# Mutations in a minibinder against an anti-sigma factor antagonist

The target was an anti-sigma factor antagonist from Actinomycetota, possibly a single domain of the full protein.

Target sequence: MELSLQTRTVADNTVLEVGGEIDVYTAPRLRERLLELIAEGERRLLVDLAGVEFLDSTGLGVLVGVQRLLGAQGGHLGLVCRQERILKVFRITGLDRFFDMHFSVEEAAAAISDDDMASPDGEEPGSRAGPTAEDAPEAPGS

Starting minibinder, 87 residues: SSEAEQRKLFREFLVELLKEAVGMSEEQAKAFADQVLKLADSLQEAGELAMILLLFLLEDKYGPDDPEGKRIAEEGKKKIREFVASQ

The two are predicted to dock like this:
Amino acid sequence: MELSLQTRTVADNTVLEVGGEIDVYTAPRLRERLLELIAEGERRLLVDLAGVEFLDSTGLGVLVGVQRLLGAQGGHLGLVCRQERILKVFRITGLDRFFDMHFSVEEAAAAISDDDMASPDGEEPGSRAGPTAEDAPEAPGS
Amino acid sequence: SSEAEQRKLFREFLVELLKEAVGMSEEQAKAFADQVLKLADSLQEAGELAMILLLFLLEDKYGPDDPEGKRIAEEGKKKIREFVASQ
């Protein structure tokens, strides 16, 4: 179970390139690295999942938490992913609507630049409660 | 037993789990269970997707740090793993 984490800058975005498996054993390292970047003042982050071979619920929890934290600080998180197996995970949870998802770093960097010029738009976390607002109403008796 | 039977049994199991753990209606639980099975290519993958879905739904309902939501999520994931392993 190895996790590789490398950072680089692309068009004013800090890109965290992630490789390997994201699971209960490696997710804490991913979380720590992202929190360090935010603490250092990075406001525009891209998490490049192109090298990820496996992603479970623990890894999703890390990404959701970072999205919420970064959003609360006026920042932006984008995800880069091409693997259909990984995209299924985002679709079943409705997280494909929650995250700003792209197929390449170049696409993500271009889209984030346009967003800064235009204005905040439909990327707002929490504009819909839960992963599929139409399909997942609140539990009765809660 | 056949894979079709296993998927049918898993669907019924997941519907009841979602109703019990998340408190959703039978109609909503059926819609989620159908979506899990539509996206999954195997029973093993269906189990993985169901555990992810359950965690997300419970975090949305209870909040990520709520002990009751965490306890229910852990119990639900264990039930899913045991069901898949028993097939």
């Amino acid at each position: 179970m190895e996790l590789s984490l490398q950072t680089r800058t692309v068009a004013d975005n800090t890109v965290l390139e992630v490789g390997g498996e994201i699971d209960v054993y490696t997710a804490p390292r991913l979380r720590e690295r992202l929190l360090e970047l935010i603490a250092e003042g990075e406001r525009r982050l891209l998490v490049d999942l192109a090298g990820v071979e496996f992603l479970d619920s623990t890894g999703l929890g890390v990404l959701v938490g970072v999205q919420r934290l970064l959003g609360a600080q006026g920042g932006h998180l984008g995800l880069v992913c091409r693997q259909e197996r990984i995209l299924k995970v985002f679709r079943i949870t409705g997280l494909d609507r929650f995250f700003d998802m792209h197929f390449s770093v170049e696409e993500a960097a271009a889209a984030i630049s346009d967003d800064d010029m235009a204005s905040p738009d439909g990327e707002e976390p929490g504009s819909r409660a839960g992963p599929t607002a139409e399909d997942a109403p609140e539990a009765p008796g809660s | 037993s056949s894979e079709a039977e296993q998927r049918k049994l898993f669907r019924e199991f997941l519907v009841e789990l979602l109703k019990e753990a998340v408190g959703m209606s039978e109609e909503q639980a059926k819609a989620f269970a159908d979506q899990v099975l539509k996206l999954a290519d195997s029973l093993q993958e269906a189990g993985e997707l169901a555990m992810i879905l359950l965690l997300f739904l419970l975090e949305d309902k209870y909040g990520p740090d709520d002990p009751e939501g965490k306890r229910i999520a852990e119990e639900g994931k264990k039930k899913i793993r045991e069901f898949v392993a028993s097939q």

The site on the target comprised two helical stretches, Ser57 to Val64 and Glu84 to Thr93, with adjoining loop residues and the segment Pro137 to Pro140. All structures and binding effects here were computed, not measured. Each step mutated the best-ranked binder so far, the parent, and was compared with it.

## Step 1: Ile52Met, Phe56Leu and Asp60Glu

Ile52Met, Phe56Leu and Asp60Glu, all in binder helix 3, lowered predicted affinity. Neither the start nor this variant could be placed reliably on the target, so contacts offered no explanation.

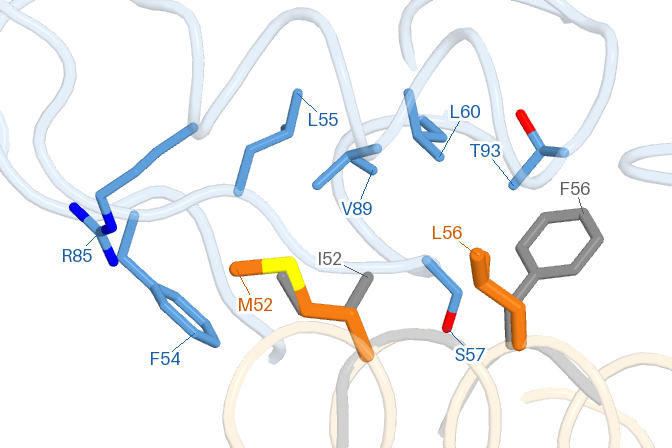
Ile52Met and Phe56Leu, with the old binder laid onto the new pose, old side chains gray, new ones orange, and target residues including Ser57, Leu60 and Val89 blue. Here and below, any dashes link polar atoms that lie close in one sampled model; the discussion ignores those that don't recur across predictions.

## Step 2: Glu45Leu

Glu45Leu, in helix 3, was predicted to diminish binding. It traded an acid for a hydrophobic side chain, but there was still no dependable pose to interpret. The start remained the parent.

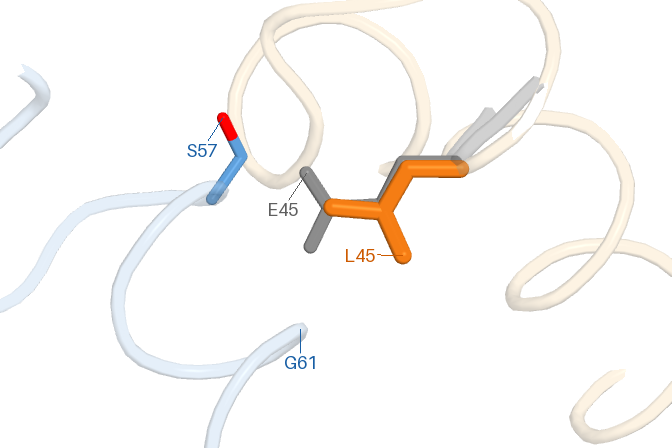
Glu45Leu with target Ser57 and Gly61, the old binder laid onto the new pose.

## Step 3: Glu59Ile and Lys61Leu

With Glu59Ile and Lys61Leu, predicted affinity was far higher, and both were carried forward. The binder now had a defined pose, although neither new residue touched the target consistently. Replacing these charges on helix 3 may have acted indirectly, and their contributions could not be separated.

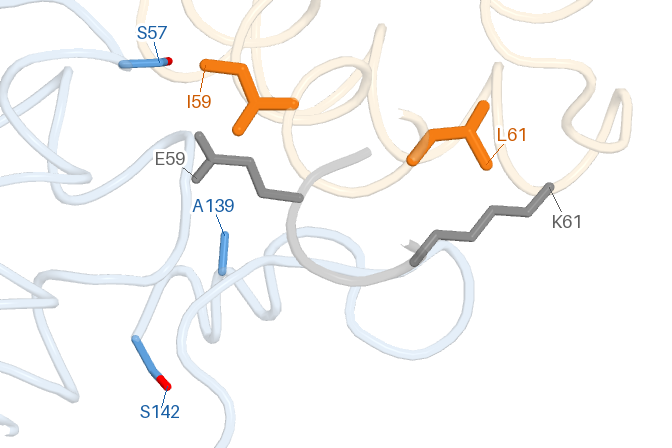
Glu59Ile and Lys61Leu with target Ser57, Ala139 and Ser142.

## Step 4: Leu53Tyr

The modelled interface deteriorated sharply with Leu53Tyr, which was dropped. The leucine, on helix 3, had rested against target Ile92, whereas the variant had no clear placement. A larger ring with a polar tip probably fitted this hydrophobic contact poorly.

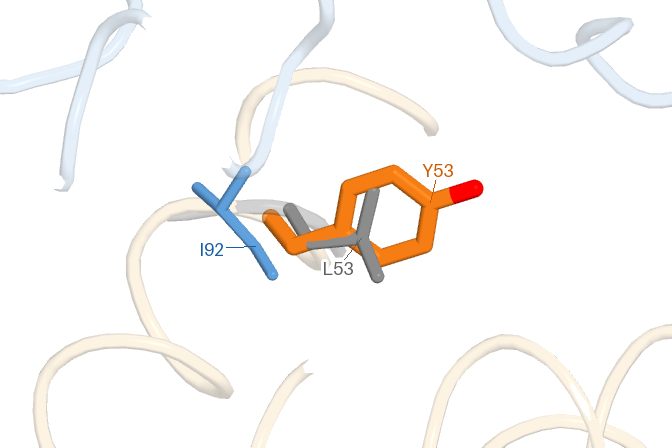
Leu53Tyr with target Ile92.

## Step 5: Leu39Glu

Leu39Glu, in helix 2, was predicted to boost binding greatly and entered the parent. The leucine had lain against target Arg91 and Ile92, with a backbone hydrogen bond to Lys88. Glutamate kept all this, added packing against Lys88 and formed a salt bridge with Arg91, apparently outweighing the like charge of target Glu84 nearby.

The pose also shifted. Binder Leu49, Leu53 and Phe56 gained contact with target Ile92, Thr93 and Leu60, respectively, while binder Phe32 left target Thr132 and Ala133.

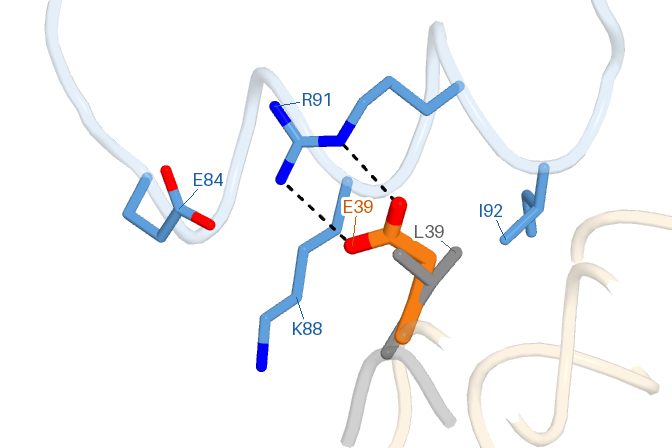
Leu39Glu with target Glu84, Lys88, Arg91 and Ile92.

## Step 6: Gln35Glu, Glu39Ser and Glu45Gln

Gln35Glu, Glu39Ser and Glu45Gln gave much lower predicted affinity and were discarded. In the parent, Gln35 touched target Ile92, while Glu39 and Glu45 formed salt bridges with target Arg91 and Lys88, respectively. Neutral replacements could form neither bridge, a plausible reason why the pose became uncertain, though no mutation was isolated.

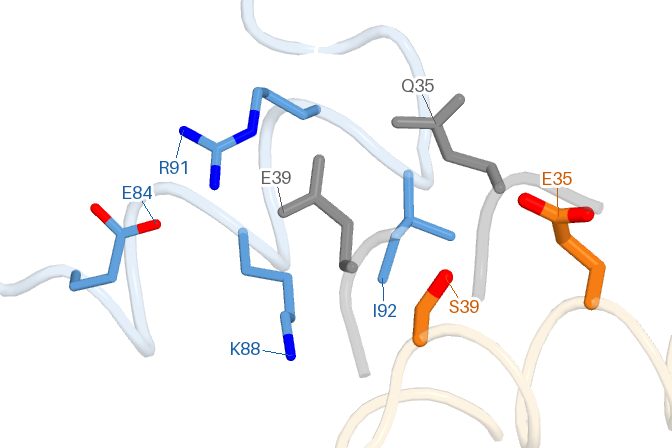
Glu39Ser and Gln35Glu with target Glu84, Lys88, Arg91 and Ile92.

## Step 7: Glu39Phe, Leu53Phe and Phe56Val

Under Glu39Phe, Leu53Phe and Phe56Val, the modelled interface deteriorated severely, and the parent stood. Binder Phe56 had covered target Ser57, Leu60, Val64, Thr93 and Leu95, a patch probably too broad for valine. The variant, which found no settled position, also lacked the acid facing target Arg91 and carried extra bulk where Leu53 had met target Ile92 and Thr93.

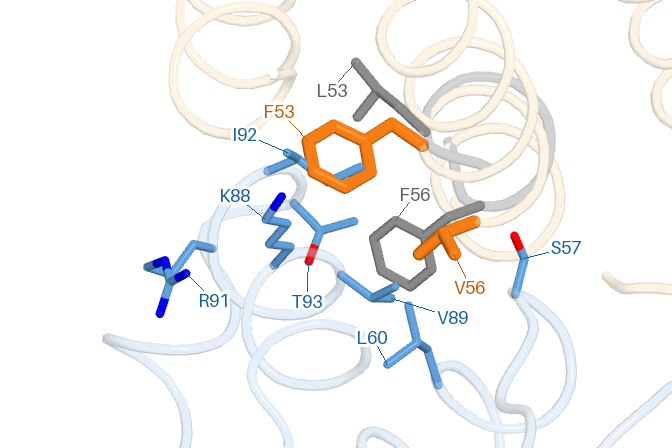
Phe56Val and Leu53Phe laid onto the parent's pose, with target residues including Leu60, Ile92 and Thr93.

## Step 8: Asp41Gln

Asp41Gln was predicted to diminish binding greatly and was not kept. The aspartate, in the loop between binder helices 2 and 3, had formed a salt bridge with target Lys88. With a neutral amide there, docking became unreliable, suggesting that binder Glu45's bridge to the same lysine was insufficient alone.

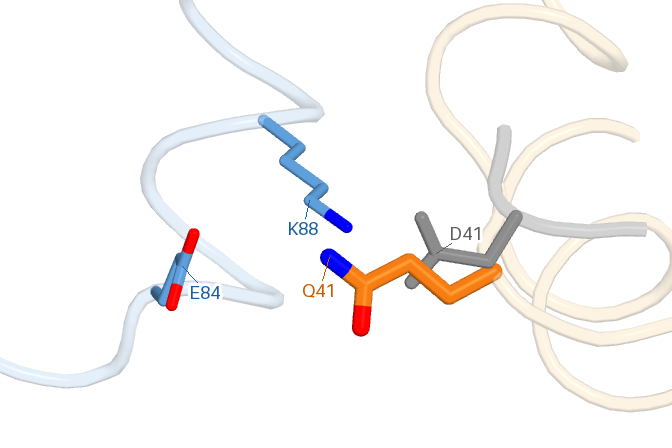
Asp41Gln with target Glu84 and Lys88.

## Step 9: Glu39Gln

With Glu39Gln, predicted affinity was far lower, so glutamate stayed. Glutamine has nearly the same shape but cannot form the salt bridge with target Arg91, and the pose became ill-defined. Since leucine had supported a pose here, a polar side chain seemed worthwhile only if it supplied that charge pairing.

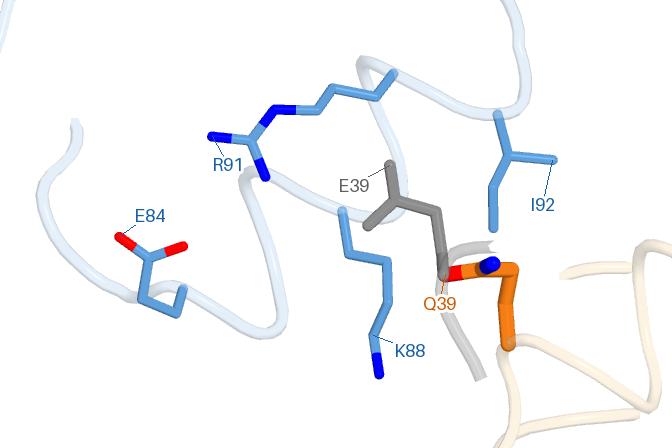
Glu39Gln with target Glu84, Lys88, Arg91 and Ile92.

## Step 10: Gln35Lys

Gln35Lys, in helix 2, made the modelled interface deteriorate and was set aside. Glutamine had leaned on target Ile92; in a shifted pose, lysine only grazed Arg91, Ile92 and Gly94. A positive charge may have been unwelcome beside that arginine.

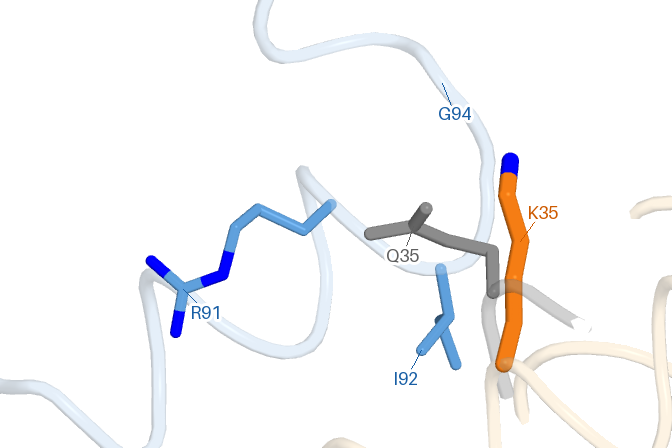
Gln35Lys with target Arg91, Ile92 and Gly94.

## Step 11: Glu39Asp, Glu45Asp and Ile52Gln

Together, Glu39Asp, Glu45Asp and Ile52Gln lowered predicted affinity steeply, leaving the parent unchanged. No trustworthy pose emerged. The shorter acids may have fallen short of target Arg91 and Lys88, or polar glutamine may have been unsuitable where binder Ile52 had touched target Val89.

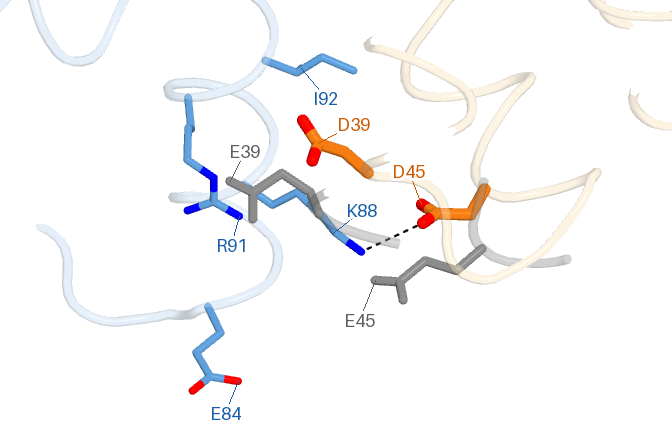
Glu39Asp and Glu45Asp with target Glu84, Lys88, Arg91 and Ile92.

## Step 12: Ile52Phe

With Ile52Phe, in helix 3, the modelled interface improved, and the variant became the parent. Phenylalanine retained the contact with target Val89 and the backbone hydrogen bond to Ser57, and also lay against Asp56, Ser57 and Leu60. The ring apparently spanned the two target helices better than isoleucine had. Elsewhere, binder Gln28 and Gln35 picked up target Ala139 and Arg91, respectively.

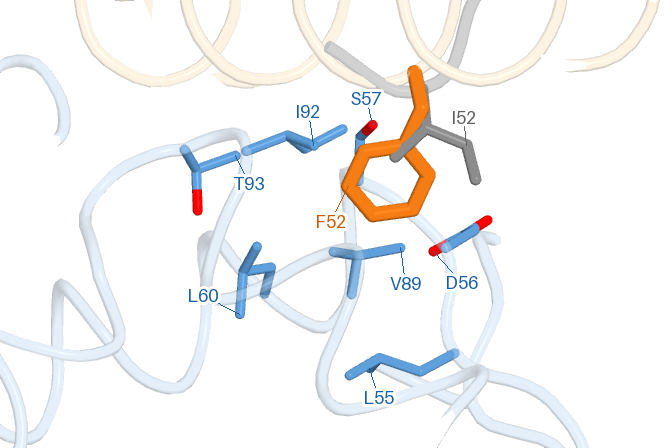
Ile52Phe with target residues including Asp56, Ser57, Leu60 and Val89.

## Step 13: Phe32Tyr and Leu53Met

Phe32Tyr and Leu53Met were predicted to diminish binding substantially, and neither was retained. Binder Phe32, on helix 2, had nestled against target Thr93, Ala139 and Pro140, and binder Leu53 against target Ile92 and Thr93. The added hydroxyl, the more flexible methionine or both could explain why the placement became doubtful.

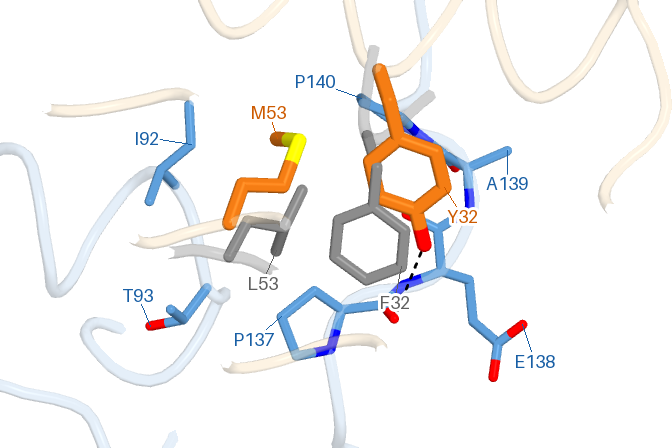
Phe32Tyr and Leu53Met with target Ile92, Thr93 and Pro137 to Pro140.

## Step 14: Gln35Val, Glu39Ala and Phe56Tyr

After Gln35Val, Glu39Ala and Phe56Tyr, predicted affinity was much lower, and the parent was kept. The variant lacked a reliable pose. Alanine could not bridge to target Arg91, valine replaced a glutamine touching target Arg91, Ile92 and Pro140, and tyrosine added a hydroxyl to a ring that had faced target Leu60, Val64 and Leu95. Given step 9, losing the acid might alone have sufficed.

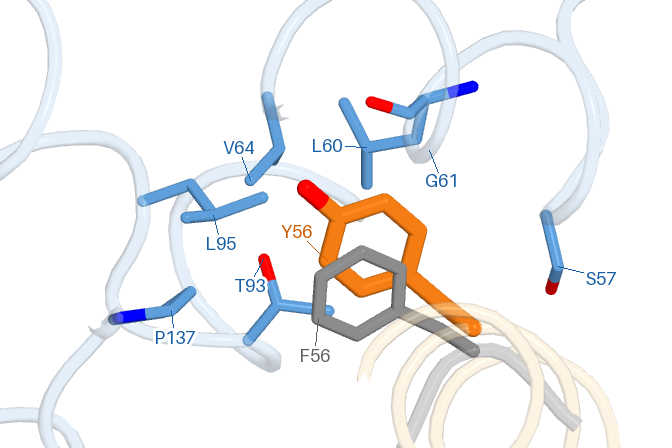
Phe56Tyr laid onto the parent's pose, with target residues including Leu60, Val64, Thr93 and Leu95.

## Step 15: Val36Met, Asp60Met and Leu61Lys

Val36Met, Asp60Met and Leu61Lys were predicted to boost binding, and all were adopted. On helix 2, Met36 touched target Ile92 as valine had. On helix 3, Met60 exchanged the aspartate's salt bridge with target Arg68 for packing against Gly61, Val64 and Pro137. Binder position 61 still made no consistent contact, and binder Gln35 lost target Arg91 and Ile92.

The wider nonpolar contact of Met60 was a plausible cause, but it was not tested alone. The return of lysine suggested that Leu61 from step 3 was dispensable here.

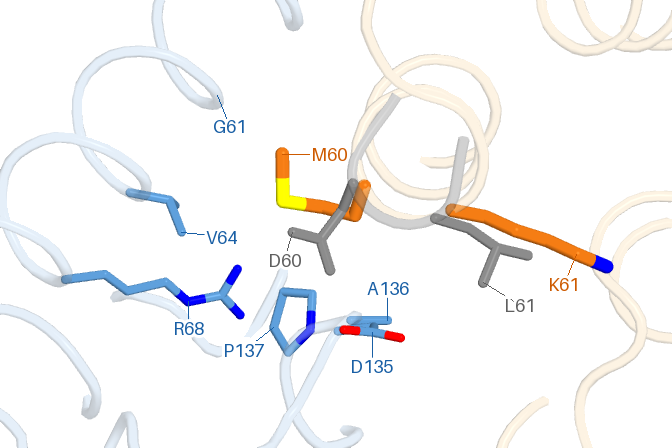
Asp60Met and Leu61Lys with target residues including Gly61, Val64, Arg68 and Pro137.

## Step 16: Leu55Tyr and Phe56Leu

With Leu55Tyr and Phe56Leu, the modelled interface deteriorated greatly, and the pair was rejected. Binder Leu55 had touched target Ser57, while Phe56 had made a backbone hydrogen bond to that serine and covered target Leu60, Val64, Thr93, Leu95 and Pro137. The pose was no longer clear, perhaps because leucine underfilled this patch or tyrosine crowded the serine.

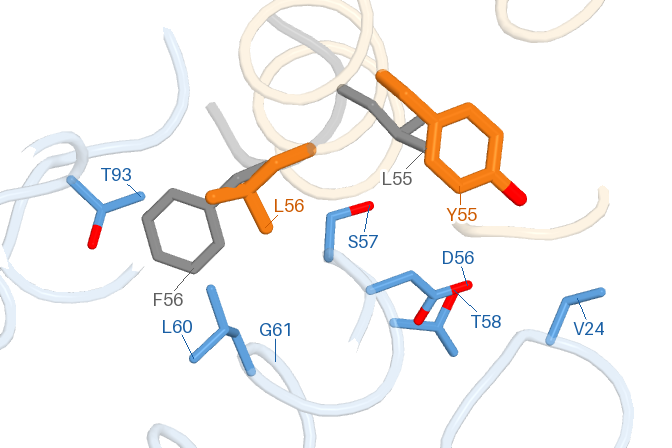
Phe56Leu and Leu55Tyr with target residues including Ser57, Leu60, Gly61 and Thr93.

## The final design

The best design came from step 15, with a confidently modelled interface and far higher predicted affinity than the start. It carried Val36Met, Leu39Glu, Ile52Phe, Glu59Ile and Asp60Met.

Final sequence: SSEAEQRKLFREFLVELLKEAVGMSEEQAKAFADQMLKEADSLQEAGELAMFLLLFLLIMKYGPDDPEGKRIAEEGKKKIREFVASQ

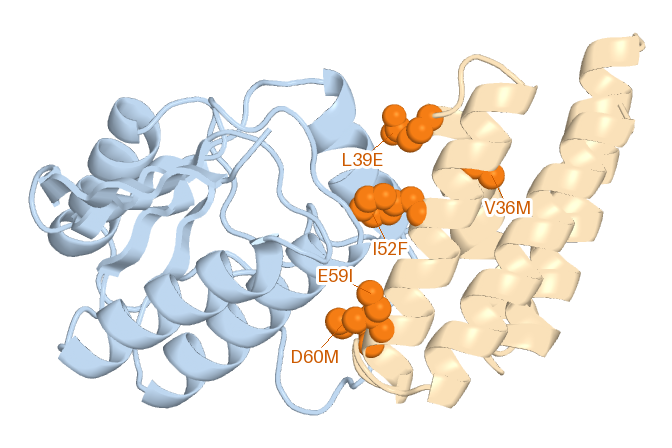
The whole final complex, with the target pale blue, the binder pale orange and side chains that differ from the start as orange spheres.

## What this target wants from a binder

The predictions favored acids facing the target's basic residues: binder Glu39 for target Arg91, and binder Asp41 and Glu45 for target Lys88. Single mutations gave the clearest support at positions 39 and 41.

They also favored a broad hydrophobic face. Binder Phe52 spanned target Leu60 and Val89, while binder Phe56 and Met60 covered the patch around target Val64. Binder Met36, Leu49 and Leu53 gathered around target Ile92, binder Leu55 and Ile59 met target Ser57, and binder Phe32 reached target Thr93, Ala139 and Pro140.

The clearest things to avoid on the binder were glutamine at 39 or 41, tyrosine at 53, lysine at 35 and leucine at 45. Shortening the acids, putting a polar residue at 52 and replacing Phe32, Leu55 or Phe56 also accompanied lower predicted affinity, but only alongside other mutations, so those cautions were less certain.